Mutations in a nanobody directed at a Planctomycetota plasmid stabilization system protein

The starting design was a 123-residue nanobody, modelled with its three CDR loops against a largely helical surface of a plasmid stabilization system protein from Planctomycetota. All structures and effects on binding were computed rather than measured, and may be mistaken.

Target sequence: MAEVVYAPEADDDLESIVGYIARDKPTAAREWLLKLRETCETIATQSGVGEERKGFGIPGCSSFSVGQYVVFFRPIEGGIEVSRVIHGSRDM

Starting nanobody: EVQLVESGGRLVRTGGSLRLSCAASGFISSIKLVGWFRQAPGKEREVVAAILVKFDIPTHASFVKGRFTISRDNAKNTVYLQMNSLKPEDTAVYYCAADRRISGRYAREFDYWGQGTQVTVSS

The two are predicted to dock like this:
Amino acid sequence: MAEVVYAPEADDDLESIVGYIARDKPTAAREWLLKLRETCETIATQSGVGEERKGFGIPGCSSFSVGQYVVFFRPIEGGIEVSRVIHGSRDM
Amino acid sequence: EVQLVESGGRLVRTGGSLRLSCAASGFISSIKLVGWFRQAPGKEREVVAAILVKFDIPTHASFVKGRFTISRDNAKNTVYLQMNSLKPEDTAVYYCAADRRISGRYAREFDYWGQGTQVTVSS
């Protein structure tokens, strides 16, 4: 079974994002958080599969998008650690 | 330190209703998430519902959709679980739990736990 560990900074990121969305759209904030977690769990399952992943290091800039937010993560034994969750492009 | 005290568990008939209460005391300003869990004999503890305290955002497990509602009375530092249309399958010990992390909703180890309250639904 794959694990998803959230670093303290990622937990703070999640709280900030949920708060931002919830000011106007509480239901959307809830759905966003659920989708983010489900996506992380799916990625964690894939990261923990097979021999090709035992010695495989995901670079420190590994990422995945959920809506307009980017999840930064790295592999750990048994899953992934989410390091940050940041709004996609500041250049947009 | 946070203390959680559940109340309201009892025997009810199928189709009945019941409201559980969880009163929080101590250093409660640090709590971001409060949830209800249940554990039937021989089964793993499972989340029933949770609420993000700061934002008042509830979530419910799919198996209780439409039947159970988590809510909060901010003035009393109390979280409720309103249980309607009860089924024998809802028989379990129900636990209130609190966590200092918003991400803890999926974690199996919330920081603080109540002692549990027994809910029994008879045929």
């Amino acid at each position: 079974m794959a694990e998803v560990v959230y670093a303290p900074e990622a937990d703070d990121d999640l709280e900030s994002i949920v708060g931002y969305i919830a000011r106007d759209k509480p239901t959307a904030a809830r759905e966003w958080l659920l989708k983010l977690r489900e996506t992380c769990e799916t990625i964690a399952t894939q990261s923990g599969v097979g021999e090709e992943r035992k010695g495989f290091g995901i670079p420190g800039c590994s990422s995945f998008s959920v809506g307009q937010y980017v999840v930064f993560f790295r592999p750990i034994e048994g899953g992934i650690e989410v390091s940050r969750v940041i709004h996609g492009s500041r250049d947009m | 330190e946070v203390q959680l005290v559940e109340s309201g568990g009892r025997l009810v008939r199928t189709g009945g209703s019941l409201r559980l209460s969880c009163a929080a005391s101590g250093f409660i300003s640090s709590i971001k998430l409060v949830g209800w869990f249940r554990q039937a004999p021989g089964k793993e503890r499972e989340v029933v519902a949770a609420i993000l305290v700061k934002f008042d955002i509830p979530t419910h497990a799919s198996f209780v959709k439409g039947r159970f509602t988590i809510s909060r009375d901010n003035a009393k530092n109390t979280v409720y679980l309103q249980m309607n249309s009860l089924k024998p399958e809802d028989t379990a010990v129900y636990y209130c739990a609190a966590d200092r992390r918003i991400s803890g909703r999926y974690a199996r180890e919330f920081d603080y736990w109540g002692q549990g309250t027994q809910v029994t639904v008879s045929s």

Residues are numbered sequentially along each chain, not by an antibody scheme. In CDR3, Arg101, Ile102 and Ser103 gathered around target Asp11, while Arg105 lay near target Arg37. Lys32 of CDR1 formed a salt bridge with target Glu15. In CDR2, Phe55 rested on target Glu15, Val18 and Gly19, and Ile57, Pro58 and Thr59 met target Arg30.

The Arg101Asp mutant ranked lower for predicted binding than the starting design. The arginine had lain against target Asp11, whereas the mutant could not be placed reliably on the target. An aspartate here would bring two negative charges together, a plausible reason for the loss.

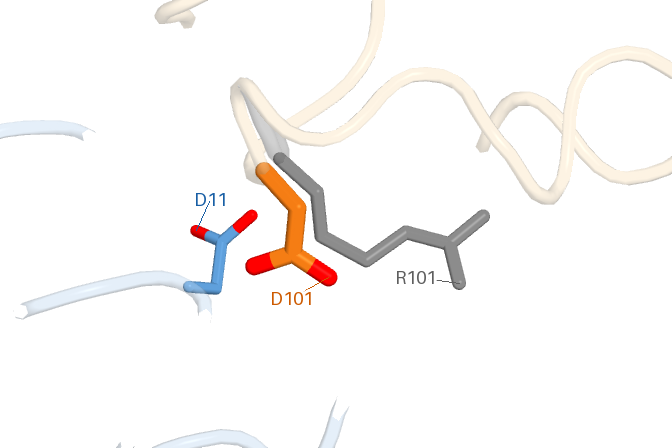
Arg101Asp beside target Asp11, with the old side chain in gray, the new one in orange and the target's residues in blue. Throughout, dashed lines are the polar contacts of just the one model drawn; only those that persist from model to model count as bonds in the text.

In the calculations, Ile102His + Ser103Tyr appeared to compromise binding. Ile102 had contacted target Leu14 and Glu15, and Ser103 had touched target Tyr6 and hydrogen-bonded to Asp11 through both backbone and side chain. No dependable bound structure emerged. Two rings may have been hard to fit into this close-set stretch, but their effects could not be separated.

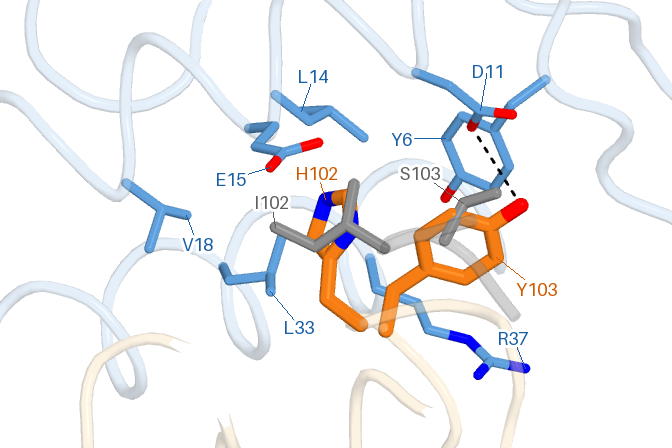
Ile102His + Ser103Tyr among target residues including Tyr6, Asp11, Leu14 and Glu15.

For this nanobody, Leu52Phe + Arg105Lys was predicted to hinder binding severely. Leu52 of CDR2 had only grazed target Val18 and Leu33, and lysine retained the positive charge that had faced target Arg37. The larger phenylalanine may have crowded the interface, although the mutant's placement was too uncertain to show this.

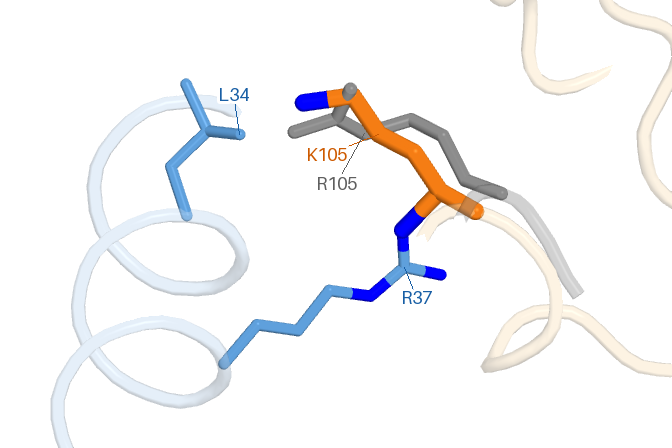
Arg105Lys with target Leu34 and Arg37.

According to the model, Ser103Asp + Tyr106Ile probably impaired recognition of the target. The pair removed the serine hydroxyl that bonded to target Asp11 and a CDR3 ring that lightly touched target Arg37 and Glu41. The new contacts could not be established, but repulsion between the added aspartate and target Asp11 was one possible cause.

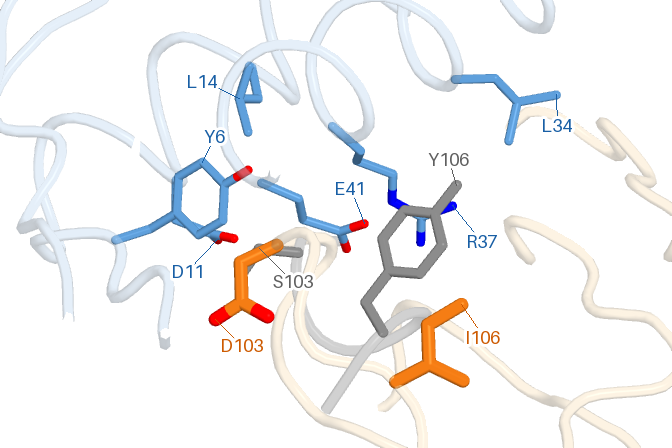
Ser103Asp + Tyr106Ile near target residues including Tyr6, Asp11, Arg37 and Glu41.

Compared with the starting design, still the best design so far, Lys54Val + Ile57Leu ranked lower for predicted binding. In CDR2, Lys54 had just reached target Glu15, and Ile57 had leaned on target Arg30. The mutant found no well-defined position. Losing a positive charge near the glutamate, or changing the branching beside the arginine, could have contributed.

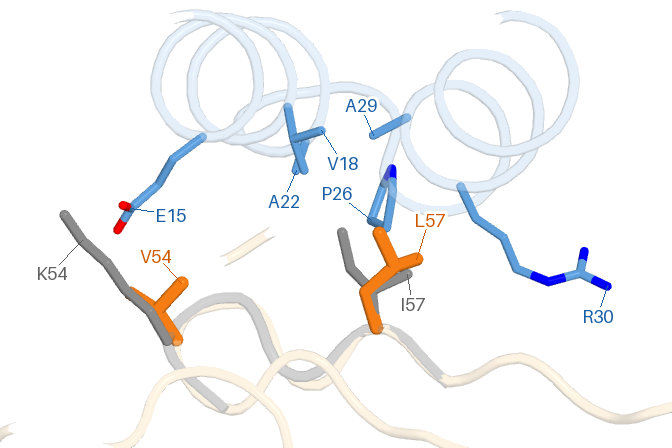
Lys54Val + Ile57Leu laid onto the earlier design's pose, with target residues including Glu15, Pro26 and Arg30.

Arg105Tyr appeared to boost binding in the calculations. The arginine had sat close to the like charge of target Arg37, whereas the tyrosine lay against both Arg37 and Leu34 on that helix. The mutation probably relieved repulsion while supplying a flat ring suited to leucine and to the long arginine side chain. It was carried forward.

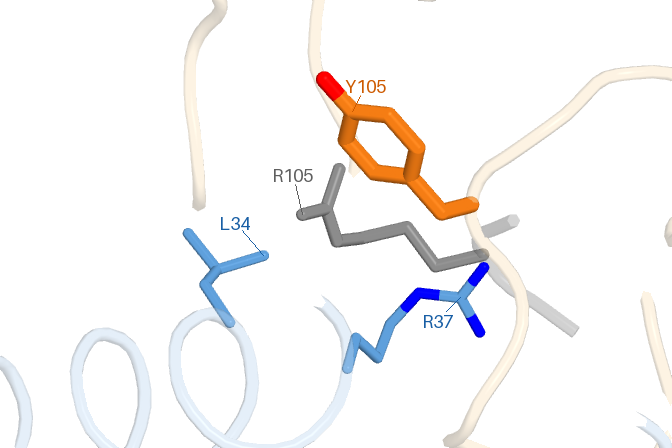
Arg105Tyr next to target Leu34 and Arg37.

On this new background, Leu33Arg + Asp99Ser was predicted to be about neutral for binding. Neither the nanobody's Leu33 in CDR1 nor its Asp99 in CDR3 had made a lasting contact. The new arginine brushed the target's own Leu33, the serine stayed unengaged, and nanobody Ile102 added packing against target Asp11. These modest changes brought no clear benefit, and the pair was not kept.

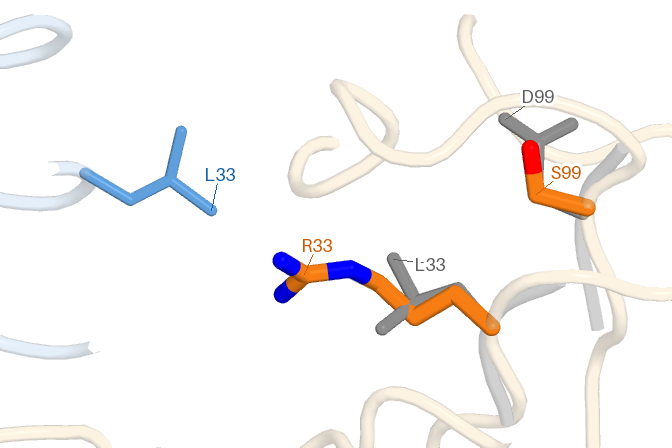
The nanobody's Leu33Arg + Asp99Ser with the target's Leu33.

By the model's estimate, Arg100Met + Tyr105Phe probably left recognition intact. Methionine gave up only a marginal CDR3 contact with target Asp11, and phenylalanine covered target Leu34 and Arg37 as tyrosine had. This suggested that the ring mattered more than its hydroxyl in this arrangement. The Arg105Tyr mutant remained the best design so far.

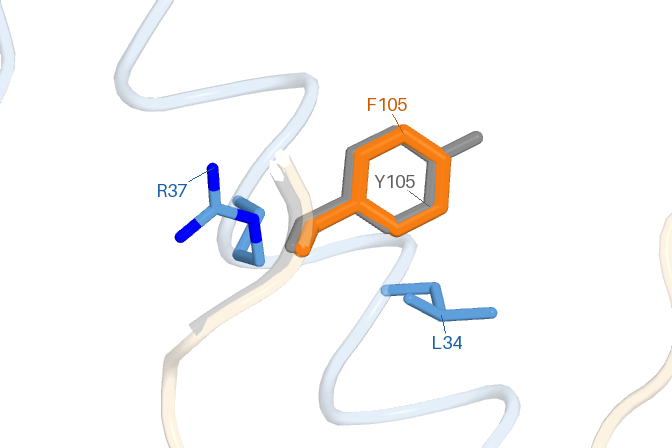
Tyr105Phe alongside target Leu34 and Arg37.

Set against that design, Arg100His + Ile102Arg ranked far lower for predicted binding. Arg100 had been peripheral, but Ile102 had held target Asp11 through its backbone and Leu14 and Glu15 through packing. No reliable complex was obtained. A long, charged side chain plausibly fitted this partly hydrophobic site poorly, though a contribution from the histidine could not be excluded.

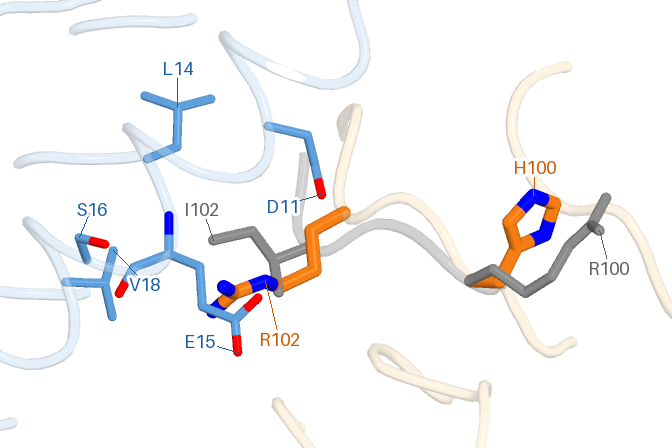
Arg100His + Ile102Arg laid onto the earlier design's pose, with target residues including Asp11, Leu14 and Glu15.

As computed, Ile57Leu + Tyr105Arg appeared to weaken binding. Ile57 had by now been skimming target Val18, Ala22, Pro26, Ala29 and Arg30, and leucine settled against Pro26. The restored arginine formed a salt bridge with target Glu41 but lost the ring's contacts with Leu34 and Arg37. The result agreed with the earlier preference for tyrosine, although Ile57Leu may have shared the cost.

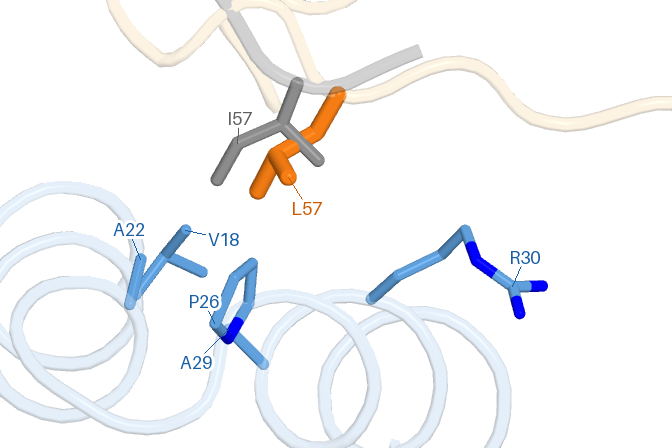
Ile57Leu among target Val18, Ala22, Pro26, Ala29 and Arg30.

For this binder, Arg101Lys was predicted to make little difference to binding. Lysine lay against target Asp11 just as arginine had, suggesting that either long, positive side chain could serve beside this acidic residue. The best design so far was unchanged.

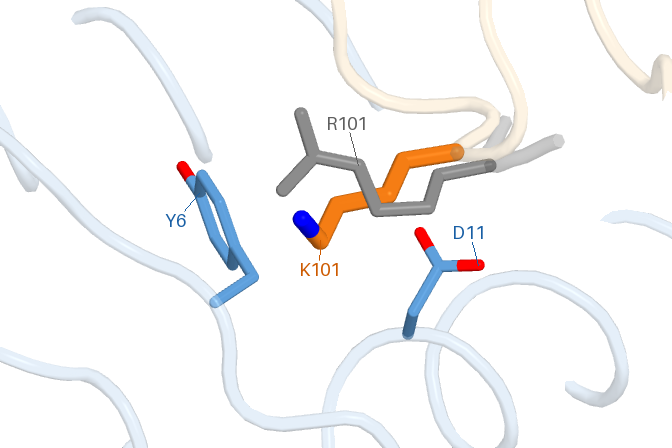
Arg101Lys with target Tyr6 and Asp11.

In the model, Asp56Asn + Arg101Lys probably enhanced recognition of the target. Lysine again met target Asp11, while CDR2 position 56 had no persistent contact before or after. Because Arg101Lys alone had been neutral, the gain pointed to Asp56Asn, at least alongside the lysine. The contacts did not explain it, though removing a negative charge may suit a target helix bearing several acidic residues. Both mutations were carried forward.

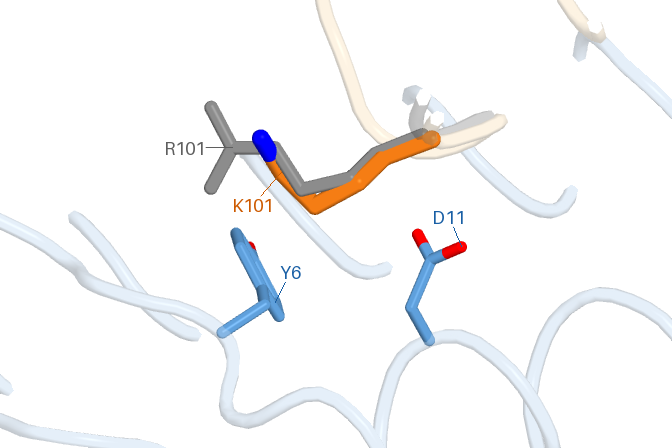
Arg101Lys in the double mutant, beside target Tyr6 and Asp11.

Benchmarked against this updated design, Leu33Arg + Ala50Leu ranked higher for predicted binding. The original CDR1 and CDR2 residues had both lightly touched target Arg30. Neither replacement kept a steady contact, but the nanobody shifted on the target. Its Ile57 closed onto target Arg30, its Tyr105 reached target Tyr6, and its Tyr106 hydrogen-bonded to the backbone of target Ala2.

In exchange, nanobody Leu52 lost its packing against target Arg30, and nanobody Lys32 and Lys54 lost salt bridges to target Asp12 and Glu15, respectively. The benefit therefore seemed indirect and could not be assigned to either mutation alone. This mutant became the best design so far.

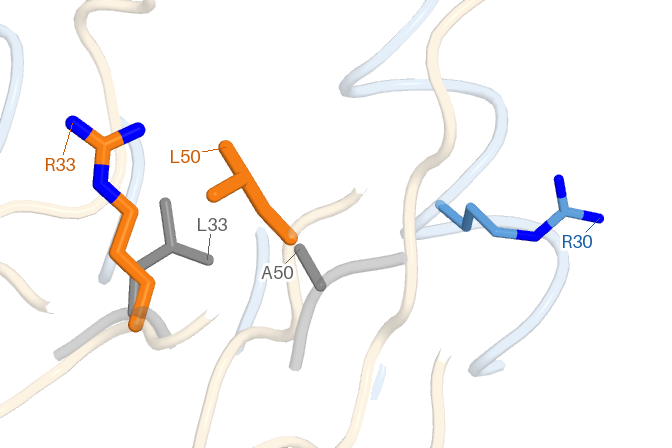
The nanobody's Leu33Arg + Ala50Leu with target Arg30.

Pro58Trp + Ile102Leu appeared to reduce computed binding. Tryptophan stayed against target Arg30 and added a backbone hydrogen bond to it, and neighbouring Ile57 gained contacts with target Pro26 and Ala29. Leu102 kept the bond to target Asp11 and the contact with Glu15 but no longer packed against Leu14. That loss may have outweighed the CDR2 gains, or replacing proline may have loosened the loop.

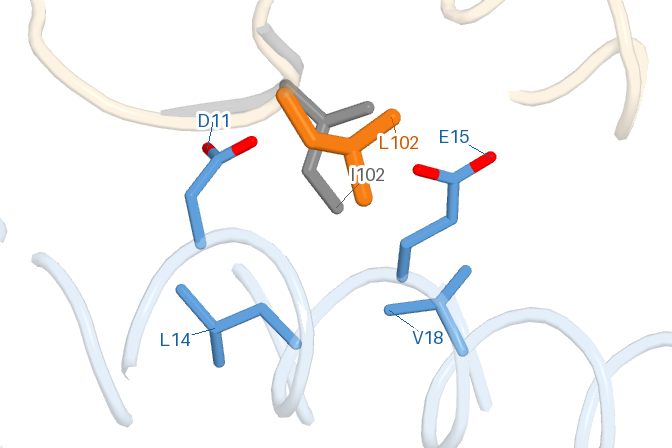
Ile102Leu with target Asp11, Leu14, Glu15 and Val18.

In this nanobody, Ile102Phe was predicted to hinder binding greatly. Phenylalanine preserved the contacts with target Asp11, Leu14 and Glu15 and even reached Val18. Farther along CDR3, however, Tyr105 lost target Tyr6, and Tyr106 lost its bond to target Ala2. The bulkier ring probably displaced the rest of the loop, so that a local gain came at a larger cost elsewhere.

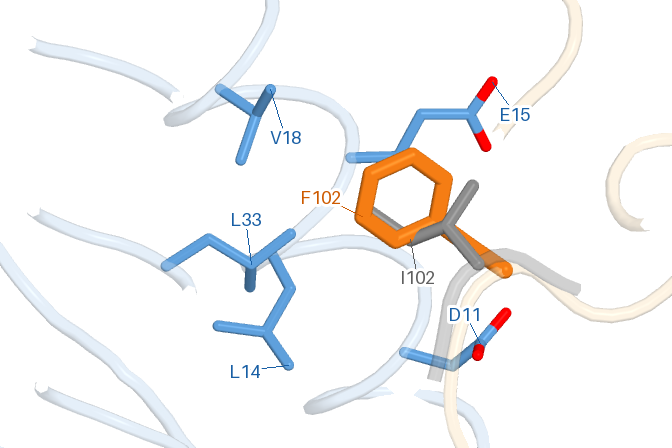
Ile102Phe among target Asp11, Leu14, Glu15, Val18 and Leu33.

According to the model, Tyr106Pro probably impaired recognition by a wide margin. The tyrosine had hydrogen-bonded to the backbone of target Ala2 and Val4 and rested on Glu3, whereas proline, lacking its reach and hydroxyl, made no stable contact. Nanobody Tyr105 also lost target Tyr6, and nanobody Glu109 approached the like charge of target Glu3. New salt bridges from nanobody Lys32 to target Asp11 and Asp12 evidently did not compensate.

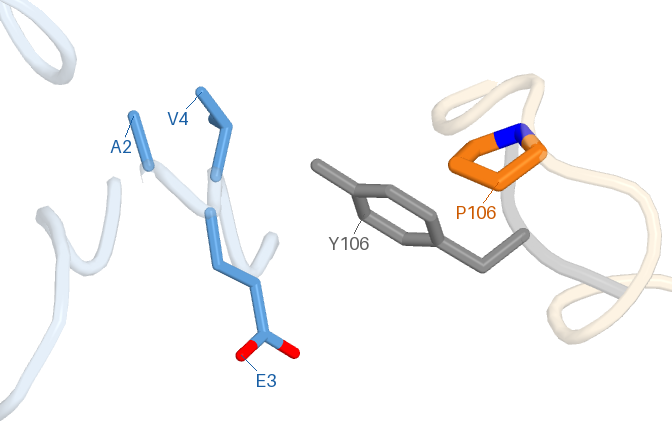
Tyr106Pro beside target Ala2, Glu3 and Val4.

Relative to the best design so far, Lys101Arg + Tyr105Phe ranked far lower for predicted binding. Arginine kept the contact with target Asp11, and phenylalanine held target Arg37 but lost Tyr6. Exchanges between the same residues had seemed harmless earlier, before the nanobody shifted. The tyrosine hydroxyl may have become important once that side chain reached target Tyr6, although neither mutation was tested alone on this background.

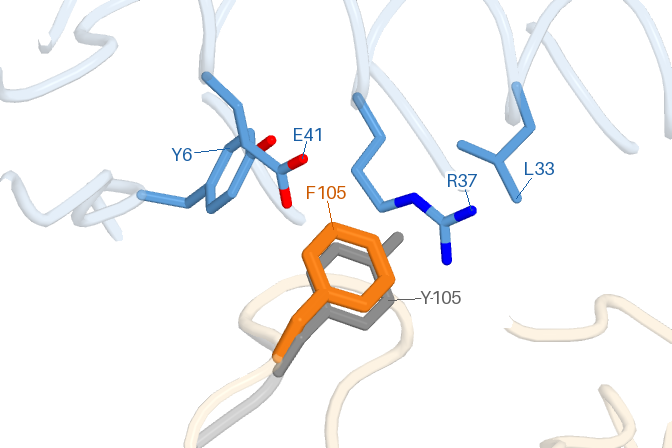
Tyr105Phe with target Tyr6, Leu33, Arg37 and Glu41.

The best design overall carried Leu33Arg + Ala50Leu + Asp56Asn + Arg101Lys + Arg105Tyr. It ranked far above the starting design for predicted binding, and its interface was modelled with moderate confidence.

Final nanobody: EVQLVESGGRLVRTGGSLRLSCAASGFISSIKRVGWFRQAPGKEREVVALILVKFNIPTHASFVKGRFTISRDNAKNTVYLQMNSLKPEDTAVYYCAADRKISGYYAREFDYWGQGTQVTVSS

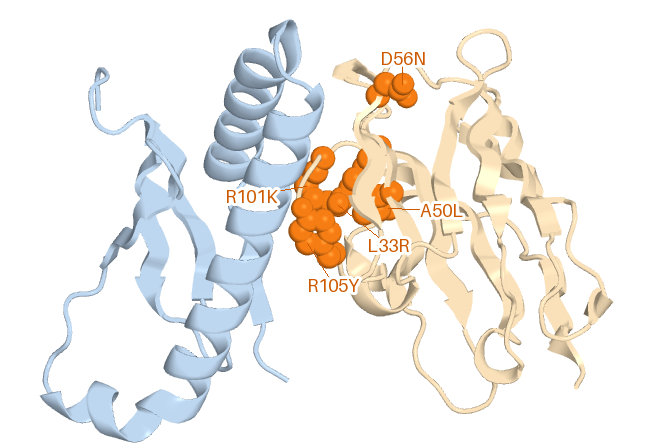
The whole final complex, with the target in pale blue, the nanobody in pale orange and the side chains that differ from the start as orange spheres.

The predictions favored a binder whose CDR3 gripped the helix at target Asp11 and extended to the target's N-terminal strand. Position 101 suited a long, positive side chain, lysine in the best design. Position 102 suited isoleucine against target Leu14 and Glu15, and position 103 a small serine bonding to Asp11. Tyrosine was preferred at 105, against target Tyr6 and Arg37, and at 106, bonding to the backbone of target Ala2 and Val4. Around this core, the best design paired Lys32 with target Glu15 and Arg108 with target Glu3. Its CDR2 laid Phe55 over target Glu15, Val18 and Gly19, Ile57 and Pro58 on target Arg30, and Thr59 on target Leu34. Away from direct contact, the predictions favored neutral Asn56 and the combination of Arg33 and Leu50 in the nanobody.

They disfavored acidic residues facing target Asp11, a positive charge beside target Arg37, and proline at binder position 106. Every mutant that replaced Ile102 or Ser103 was predicted to bind less well, although most carried a second mutation. Added contacts did not make up for losing those at the target's N-terminus, and even conservative exchanges tolerated in one arrangement could not be assumed safe in another.